# Design review of a minibinder against a bacterial nucleotidyltransferase family protein

A tyrosine at the end of a helix marked the site on this target, a bacterial nucleotidyltransferase family protein, and the 72-residue starting binder met it from several sides. The structures and outcomes reported here were computed, and although plausible, none was verified by measurement.

Target sequence: MNINKPKYMDIFHLTSDIFNKSKAEVVLIGGFAVNHYKVARQTADMDFLITKEDYERIDDLLQKEGYTPYYTHEIFIRLKNIEPSFFDLDFMFIEKKTFEKIQKAGRKIEISGKKFSIPSLDHLIALKLHSIKYNPKNREFRDLPDIINLIRLNKVDYKSRSFRELCLKFGNEDLYSKILQQA

Starting binder: KKSLEEMLDELDPEQFELFLSAFDESFPDGDEDDMETFLDIFLDMLKQADSDEEAAEMAQRIATLYIATKQL

A model of the two together, with the target as the first chain:
Amino acid sequence: MNINKPKYMDIFHLTSDIFNKSKAEVVLIGGFAVNHYKVARQTADMDFLITKEDYERIDDLLQKEGYTPYYTHEIFIRLKNIEPSFFDLDFMFIEKKTFEKIQKAGRKIEISGKKFSIPSLDHLIALKLHSIKYNPKNREFRDLPDIINLIRLNKVDYKSRSFRELCLKFGNEDLYSKILQQA
Amino acid sequence: KKSLEEMLDELDPEQFELFLSAFDESFPDGDEDDMETFLDIFLDMLKQADSDEEAAEMAQRIATLYIATKQL
């Protein structure tokens, strides 16, 4: 079996090149977004929000660069690279209206000299609150400390009315109470 | 398009119990649309995952993120 050497230095160069060539717009979420907001954590995946239309423009290019679908669904795809040094790619397909809202509220960051869009801090916290709300057994252990650290290290006014409303909308009263205790 | 009942019938007894447990955990106040979304994902993950438990975990992760993005 012949294994082609990767033509990209790292996953950030690979993904940035493909997105730019295809005019595909993405929002990077998960561990890399958390790291930008000053919370250090190791991450083994790149996780993206994308529209289905934009994903269709990059699918073949990703596969030509060694990415193979590992899990597929109408709203989600995970790809794994033949080169073990490249992280798995997760794409969540979301509605264009929602994508534009997240993108407009977000910001651009630089990783390995390449630009990526990330969500706003509020949207990142909302995603983590939802993760805990709907999967507390598997997600609270990791995501609640992330929320607490995001609050502390970015000096979020967690006692404000707007933050409480965020917690109640995307989480619940119990989760907001835990944040008040630990933040 | 299969009905919710037809999709539930595709599960064997152990998978059905796992589905209900995972769904109730993730969507305690879930409606029929939530159940249909979760079941559709779970059935696809069952075909692809290394174990039924992995399929349930993937389905929970995918469904909860999907619902979160619809509420933003």

That tyrosine, the target's Y134, touched the binder's S26, F27, T64 and I67. Binder helix 3 lay along the target strand carrying Y71 to H73, while helix 4 crossed the sheet and led to a pocket between target helices. Each mutant was made from the template, meaning the best design up to that point, and all mutations were in the binder.

Mutant 1. S26E and L72Y together weakened predicted binding. In the template, S26 of helix 2 hydrogen-bonded to the backbone of target Y134, and the terminal L72 sat in the pocket formed by target I102, H123, L127 and F170. The mutant could not be placed reliably, so its contacts were unknown. Tyrosine may have been too large for the pocket, but either mutation could have been responsible.

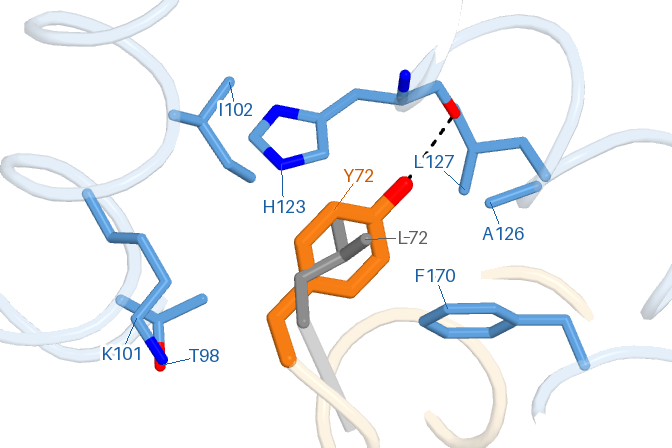
L72Y beside target I102, H123, L127 and F170, with the old side chain in gray, the new one in orange and target residues in blue. Dashes in these pictures mark polar contacts in a single prediction; the text goes by what most predictions agree on, which may be fewer bonds.

Mutant 2. I62Y, in helix 4, made predicted binding stronger. Isoleucine had rested against target I75 and F76. Tyrosine kept F76, reached target R78 and D90, and hydrogen-bonded to D90. Binder I41 and M45 also came against F76 as M58 left it. The ring probably suited this partly nonpolar, partly charged sheet because it preserved packing while delivering a hydroxyl to the carboxylate. This mutant became the template.

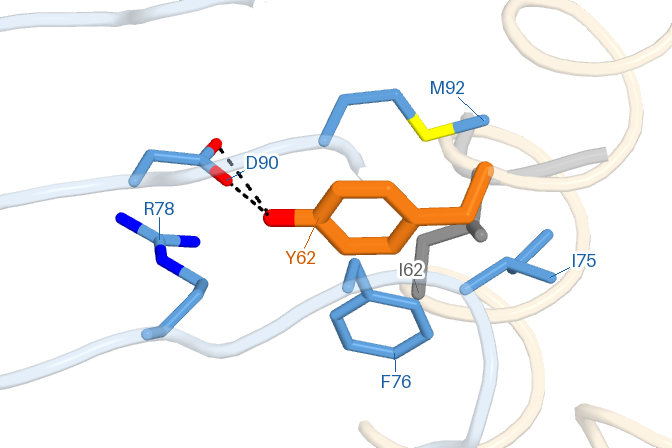
I62Y with target I75, F76, R78 and D90.

Mutant 3. With E54Y and Y62I, predicted binding was much weaker. In helix 4, Y54 still touched target Y71 but traded glutamate's hydrogen bond to it for one to target R78. Isoleucine at 62 returned to target I75 and F76, giving up the bond to D90, and binder I41 lost F76. Undoing the previous gain likely explained part of the drop, though the effect of E54Y was not separately tested on this template.

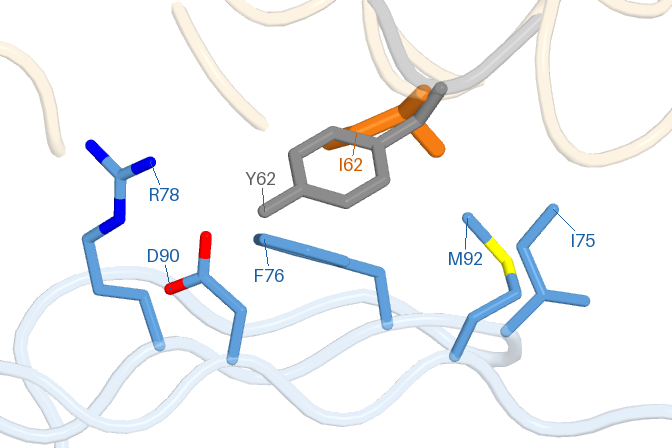
Y62I with target I75, F76, R78 and D90.

Mutant 4. The helix 3 mutations D44P and Q48D gave weaker predicted binding. D44 had leaned on target H73, which proline only grazed. Q48 had hydrogen-bonded to target T72, including its backbone, whereas the shorter aspartate retained only the contact with target Y71. Lost reach and proline's tendency to disturb a helix were both plausible causes.

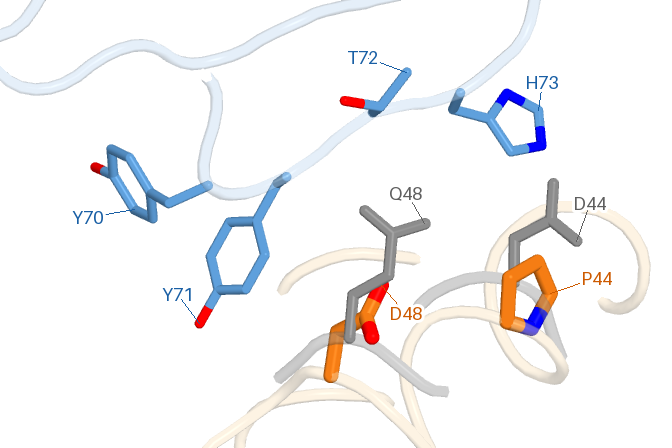
D44P and Q48D along target Y71, T72 and H73.

Mutant 5. F27A combined with T69N left predicted binding far weaker. The loop residue F27 had lain against target Y134, and alanine found no lasting contact. In helix 4, N69 touched target I94 as threonine had, while binder Q71 lost its hydrogen bond to target H130. The cost may have come from removing aromatic packing, from placing a polar amide on a nonpolar surface, or from both.

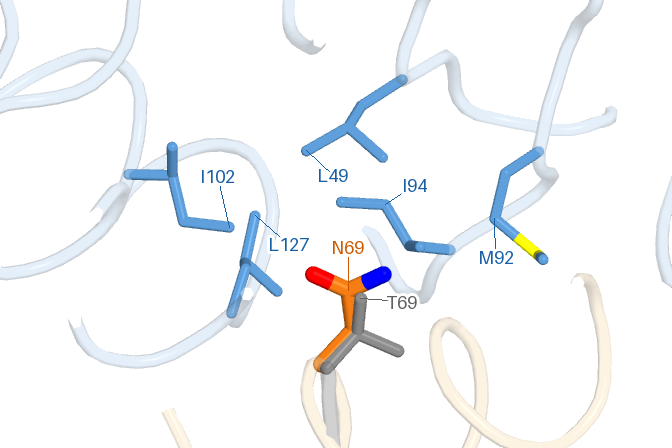
T69N near target L49, I94 and L127.

Mutant 6. I41V alone weakened predicted binding. Isoleucine in helix 3 had contacted target H73 and F76. Valine kept both and added target I75, and binder M58 regained F76, so the contacts did not explain the result. One possibility was that the smaller side chain filled the space less snugly.

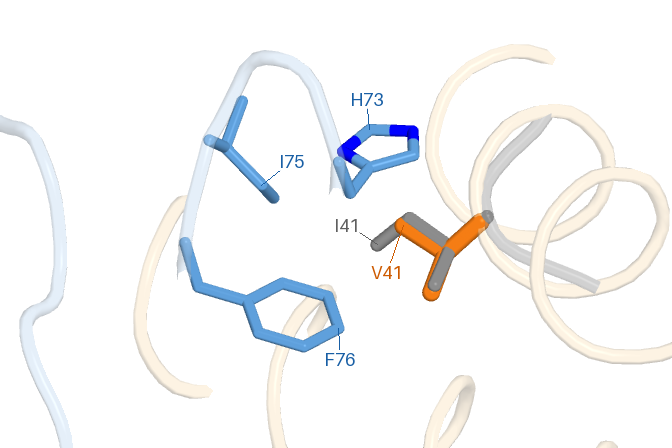
I41V with target H73, I75 and F76.

Mutant 7. D40S and Q71A strengthened predicted binding. Serine in helix 3 preserved aspartate's hydrogen bond to target H73 without the charge. Near the end of helix 4, Q71 had hydrogen-bonded to target H130 and, through its backbone, to K169; alanine simply rested on H130 and F170. Elsewhere, binder S26 gained hydrogen bonds to target N135, and binder R61 a salt bridge to target D45, although some packing was lost. A small resettling of the interface may have helped, but neither mutation could be credited alone. Both were carried forward.

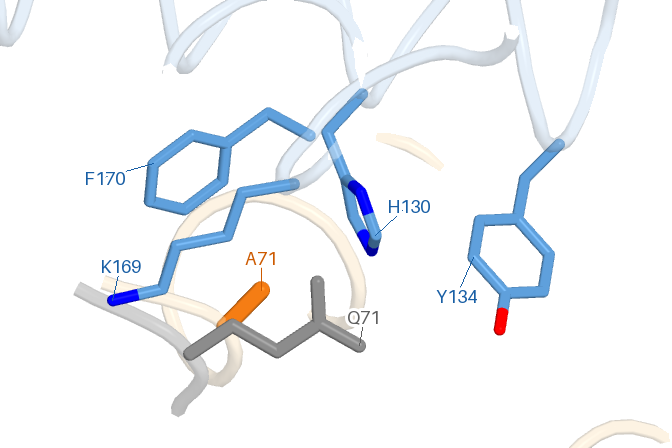
Q71A among target H130, Y134, K169 and F170.

Mutant 8. After A49M, predicted binding was essentially unchanged. Methionine in the loop after helix 3 touched target Y71, just as alanine had, and hydrogen bonds from binder S26, Q48 and E54 were lost. The longer side chain reached no new partner and apparently offered no net benefit. The template kept A49.

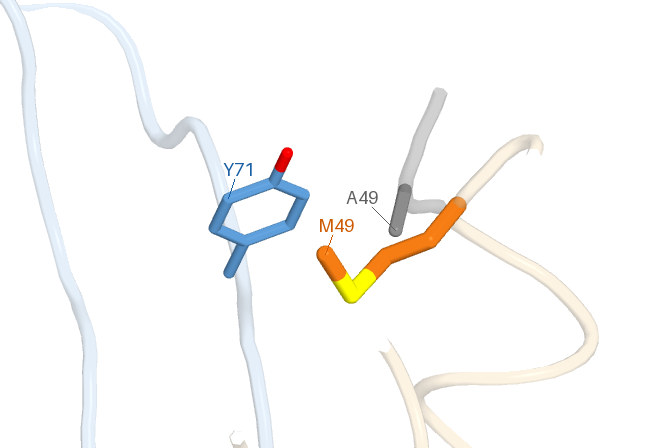
A49M next to target Y71.

Mutant 9. I41T made predicted binding much weaker. Where isoleucine had sat against target H73 and F76, the threonine mutant yielded no dependable bound arrangement. Threonine is close to valine in shape but carries a hydroxyl in place of a methyl, so the larger penalty suggested that this position needed nonpolar character as well as size.

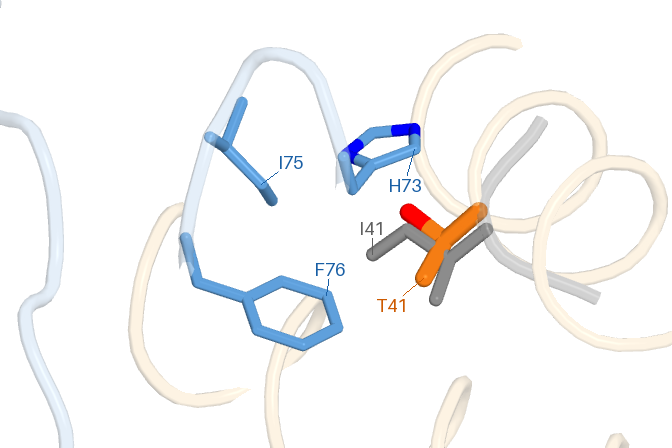
I41T with target H73, I75 and F76.

Mutant 10. Pairing E25D with I41M produced far weaker predicted binding. Aspartate in helix 2 maintained the salt bridge to target K137. Methionine kept target H73 but exchanged F76 for I75, and the hydrogen bonds from binder S40 to H73 and binder T64 to target N135 disappeared. New contacts from binder D44, M45 and T69 evidently did not compensate. The earlier results at 41 made methionine the likelier cause, though E25D could not be excluded.

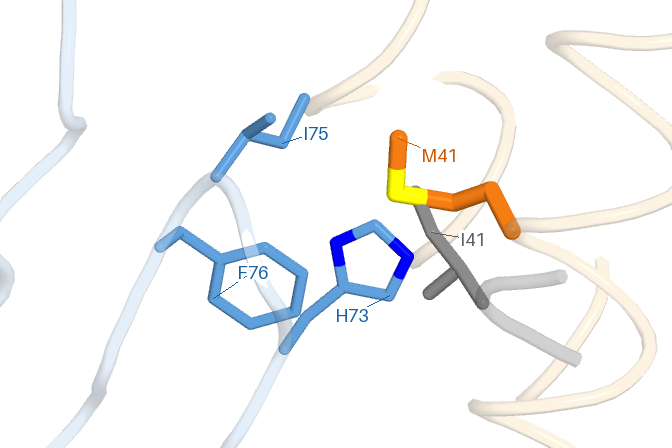
I41M with target H73, I75 and F76.

Mutant 11. With R61E and T69I in helix 4, predicted binding grew stronger. R61 had formed salt bridges with target D45, D47 and D90 while lying close to the like-charged R78; glutamate made no persistent contact. T69 touched target L49 and L127 in this template, and isoleucine added I94. Fuller coverage of that nonpolar patch may have outweighed the lost salt bridges, or relief of repulsion from R78 may have helped. Both mutations entered the template, their separate effects unknown.

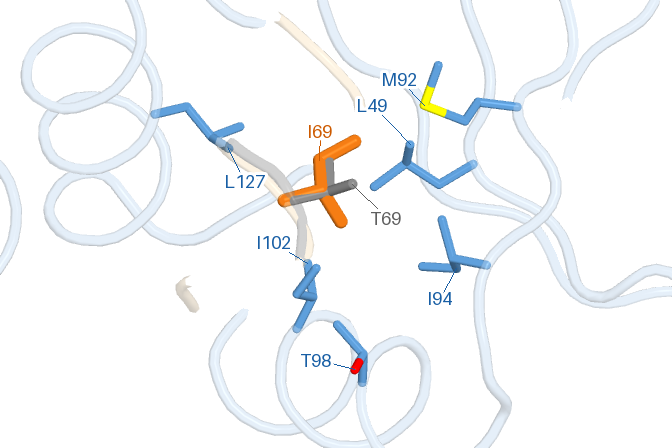
T69I facing target L49, I94 and L127.

Mutant 12. I69V left predicted binding about where it was. Valine reached the same target residues as isoleucine, namely L49, I94 and L127. This patch seemed to accept either branched nonpolar side chain, in contrast to position 41, where the same shortening had carried a cost. I69 stayed in the template.

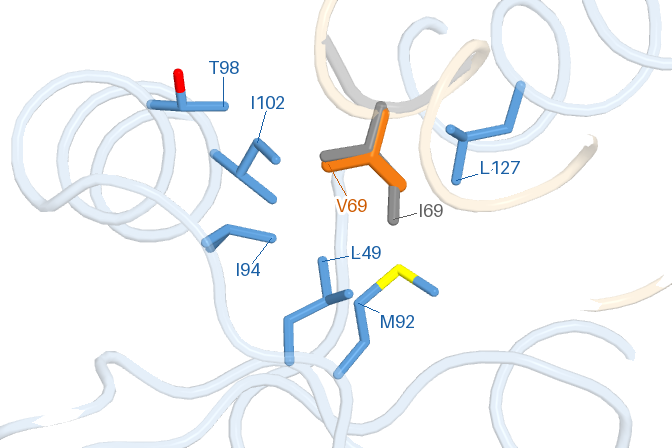
I69V facing target L49, I94 and L127.

Mutant 13. F27M and A68S made no appreciable difference to predicted binding. Methionine took over phenylalanine's contact with target Y134, which also gained packing and a hydrogen bond from binder D34. In helix 4, A68 had fitted against target L127 and H130; serine lost L127 but hydrogen-bonded to H130. Both mutations may have been tolerated, or their effects may have cancelled. Neither was kept.

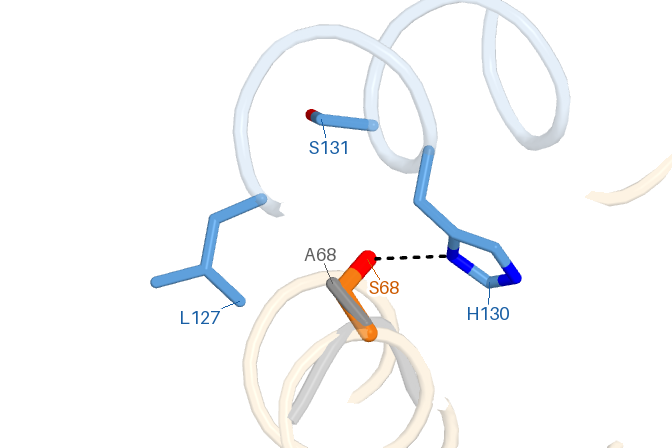
A68S beside target L127, H130 and S131.

Mutant 14. For I41E with A68P, predicted binding was much weaker. The template's contacts, from I41 to target H73 and F76 and from A68 to target L127 and H130, could not be compared because the mutant's placement was too uncertain. A charge at 41 probably suited that surface poorly, and proline could have distorted helix 4. Either might have been enough.

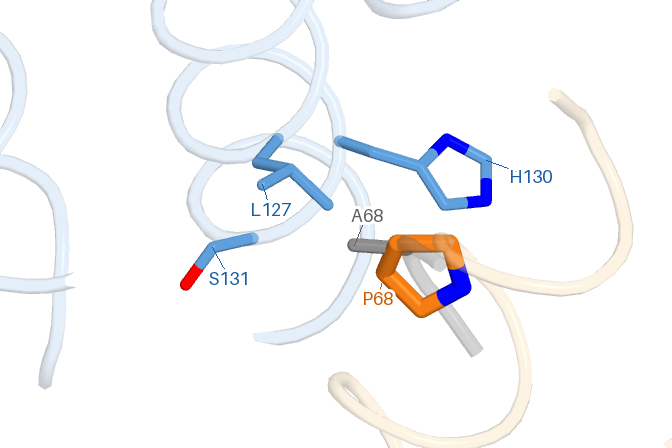
A68P beside target L127, H130 and S131.

Mutant 15. F27W and L72D greatly weakened predicted binding, and the template stood. Tryptophan still lay against target Y134. D72 kept the backbone hydrogen bond to target K101 and gained a hydrogen bond to H123, but lost leucine's contacts with I102 and L127. Binder A71 also parted from target F170. A short, charged side chain in a largely nonpolar pocket was the likelier problem, although tryptophan's bulk was not tested alone.

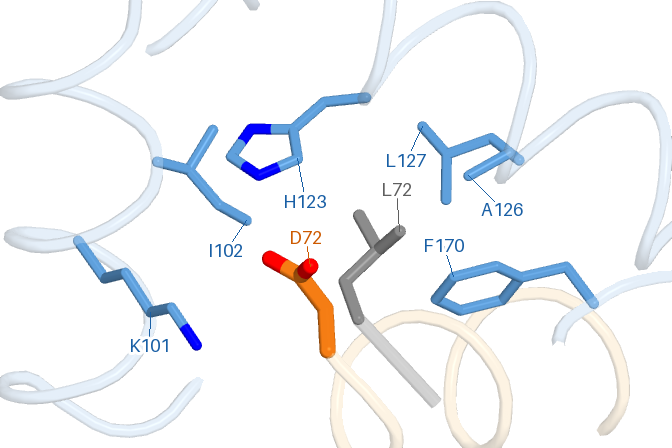
L72D among target K101, I102, H123, L127 and F170.

The best design overall was mutant 11, which carried D40S, R61E, I62Y, T69I and Q71A. Its predicted binding was much stronger than that of the starting binder, and its interface was modelled with confidence.

Final binder: KKSLEEMLDELDPEQFELFLSAFDESFPDGDEDDMETFLSIFLDMLKQADSDEEAAEMAQEYATLYIAIKAL

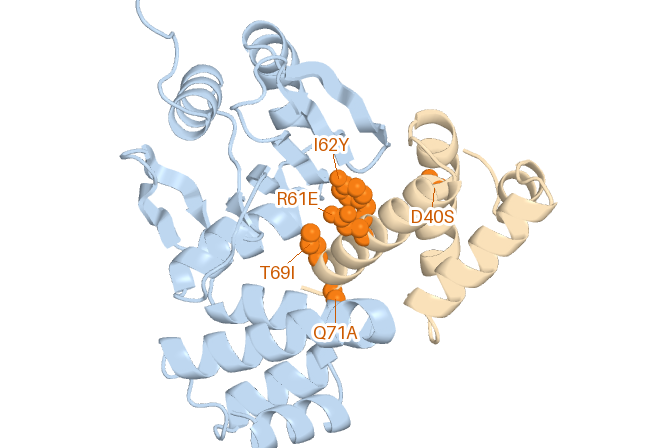
The final complex, with the target in pale blue, the binder in pale orange and the side chains that differ from the start as orange spheres.

On the target's sheet, the predictions favored isoleucine at binder position 41, against H73 and F76, and tyrosine at 62, bridging F76 and D90. These preferences had the clearest support, since each was isolated by a single mutation. Further along, they favored isoleucine or valine at 69 over target L49, I94 and L127, and leucine at 72 in the pocket, though that evidence came mostly from paired mutations. The same caution applied to phenylalanine or methionine at 27 against target Y134, glutamine at 48 reaching target T72, serine at 40 bonding to target H73, and small residues at 68 and 71 beside target H130.

The salt bridges from binder position 61 appeared dispensable when T69I was also present, and extra bulk at 49 brought no predicted gain. The predictions argued most directly against a smaller or polar side chain at 41. More tentatively, they disfavored methionine or glutamate there, proline at the helical positions 44 and 68, alanine at 27, asparagine at 69, and tyrosine or aspartate in place of the terminal leucine.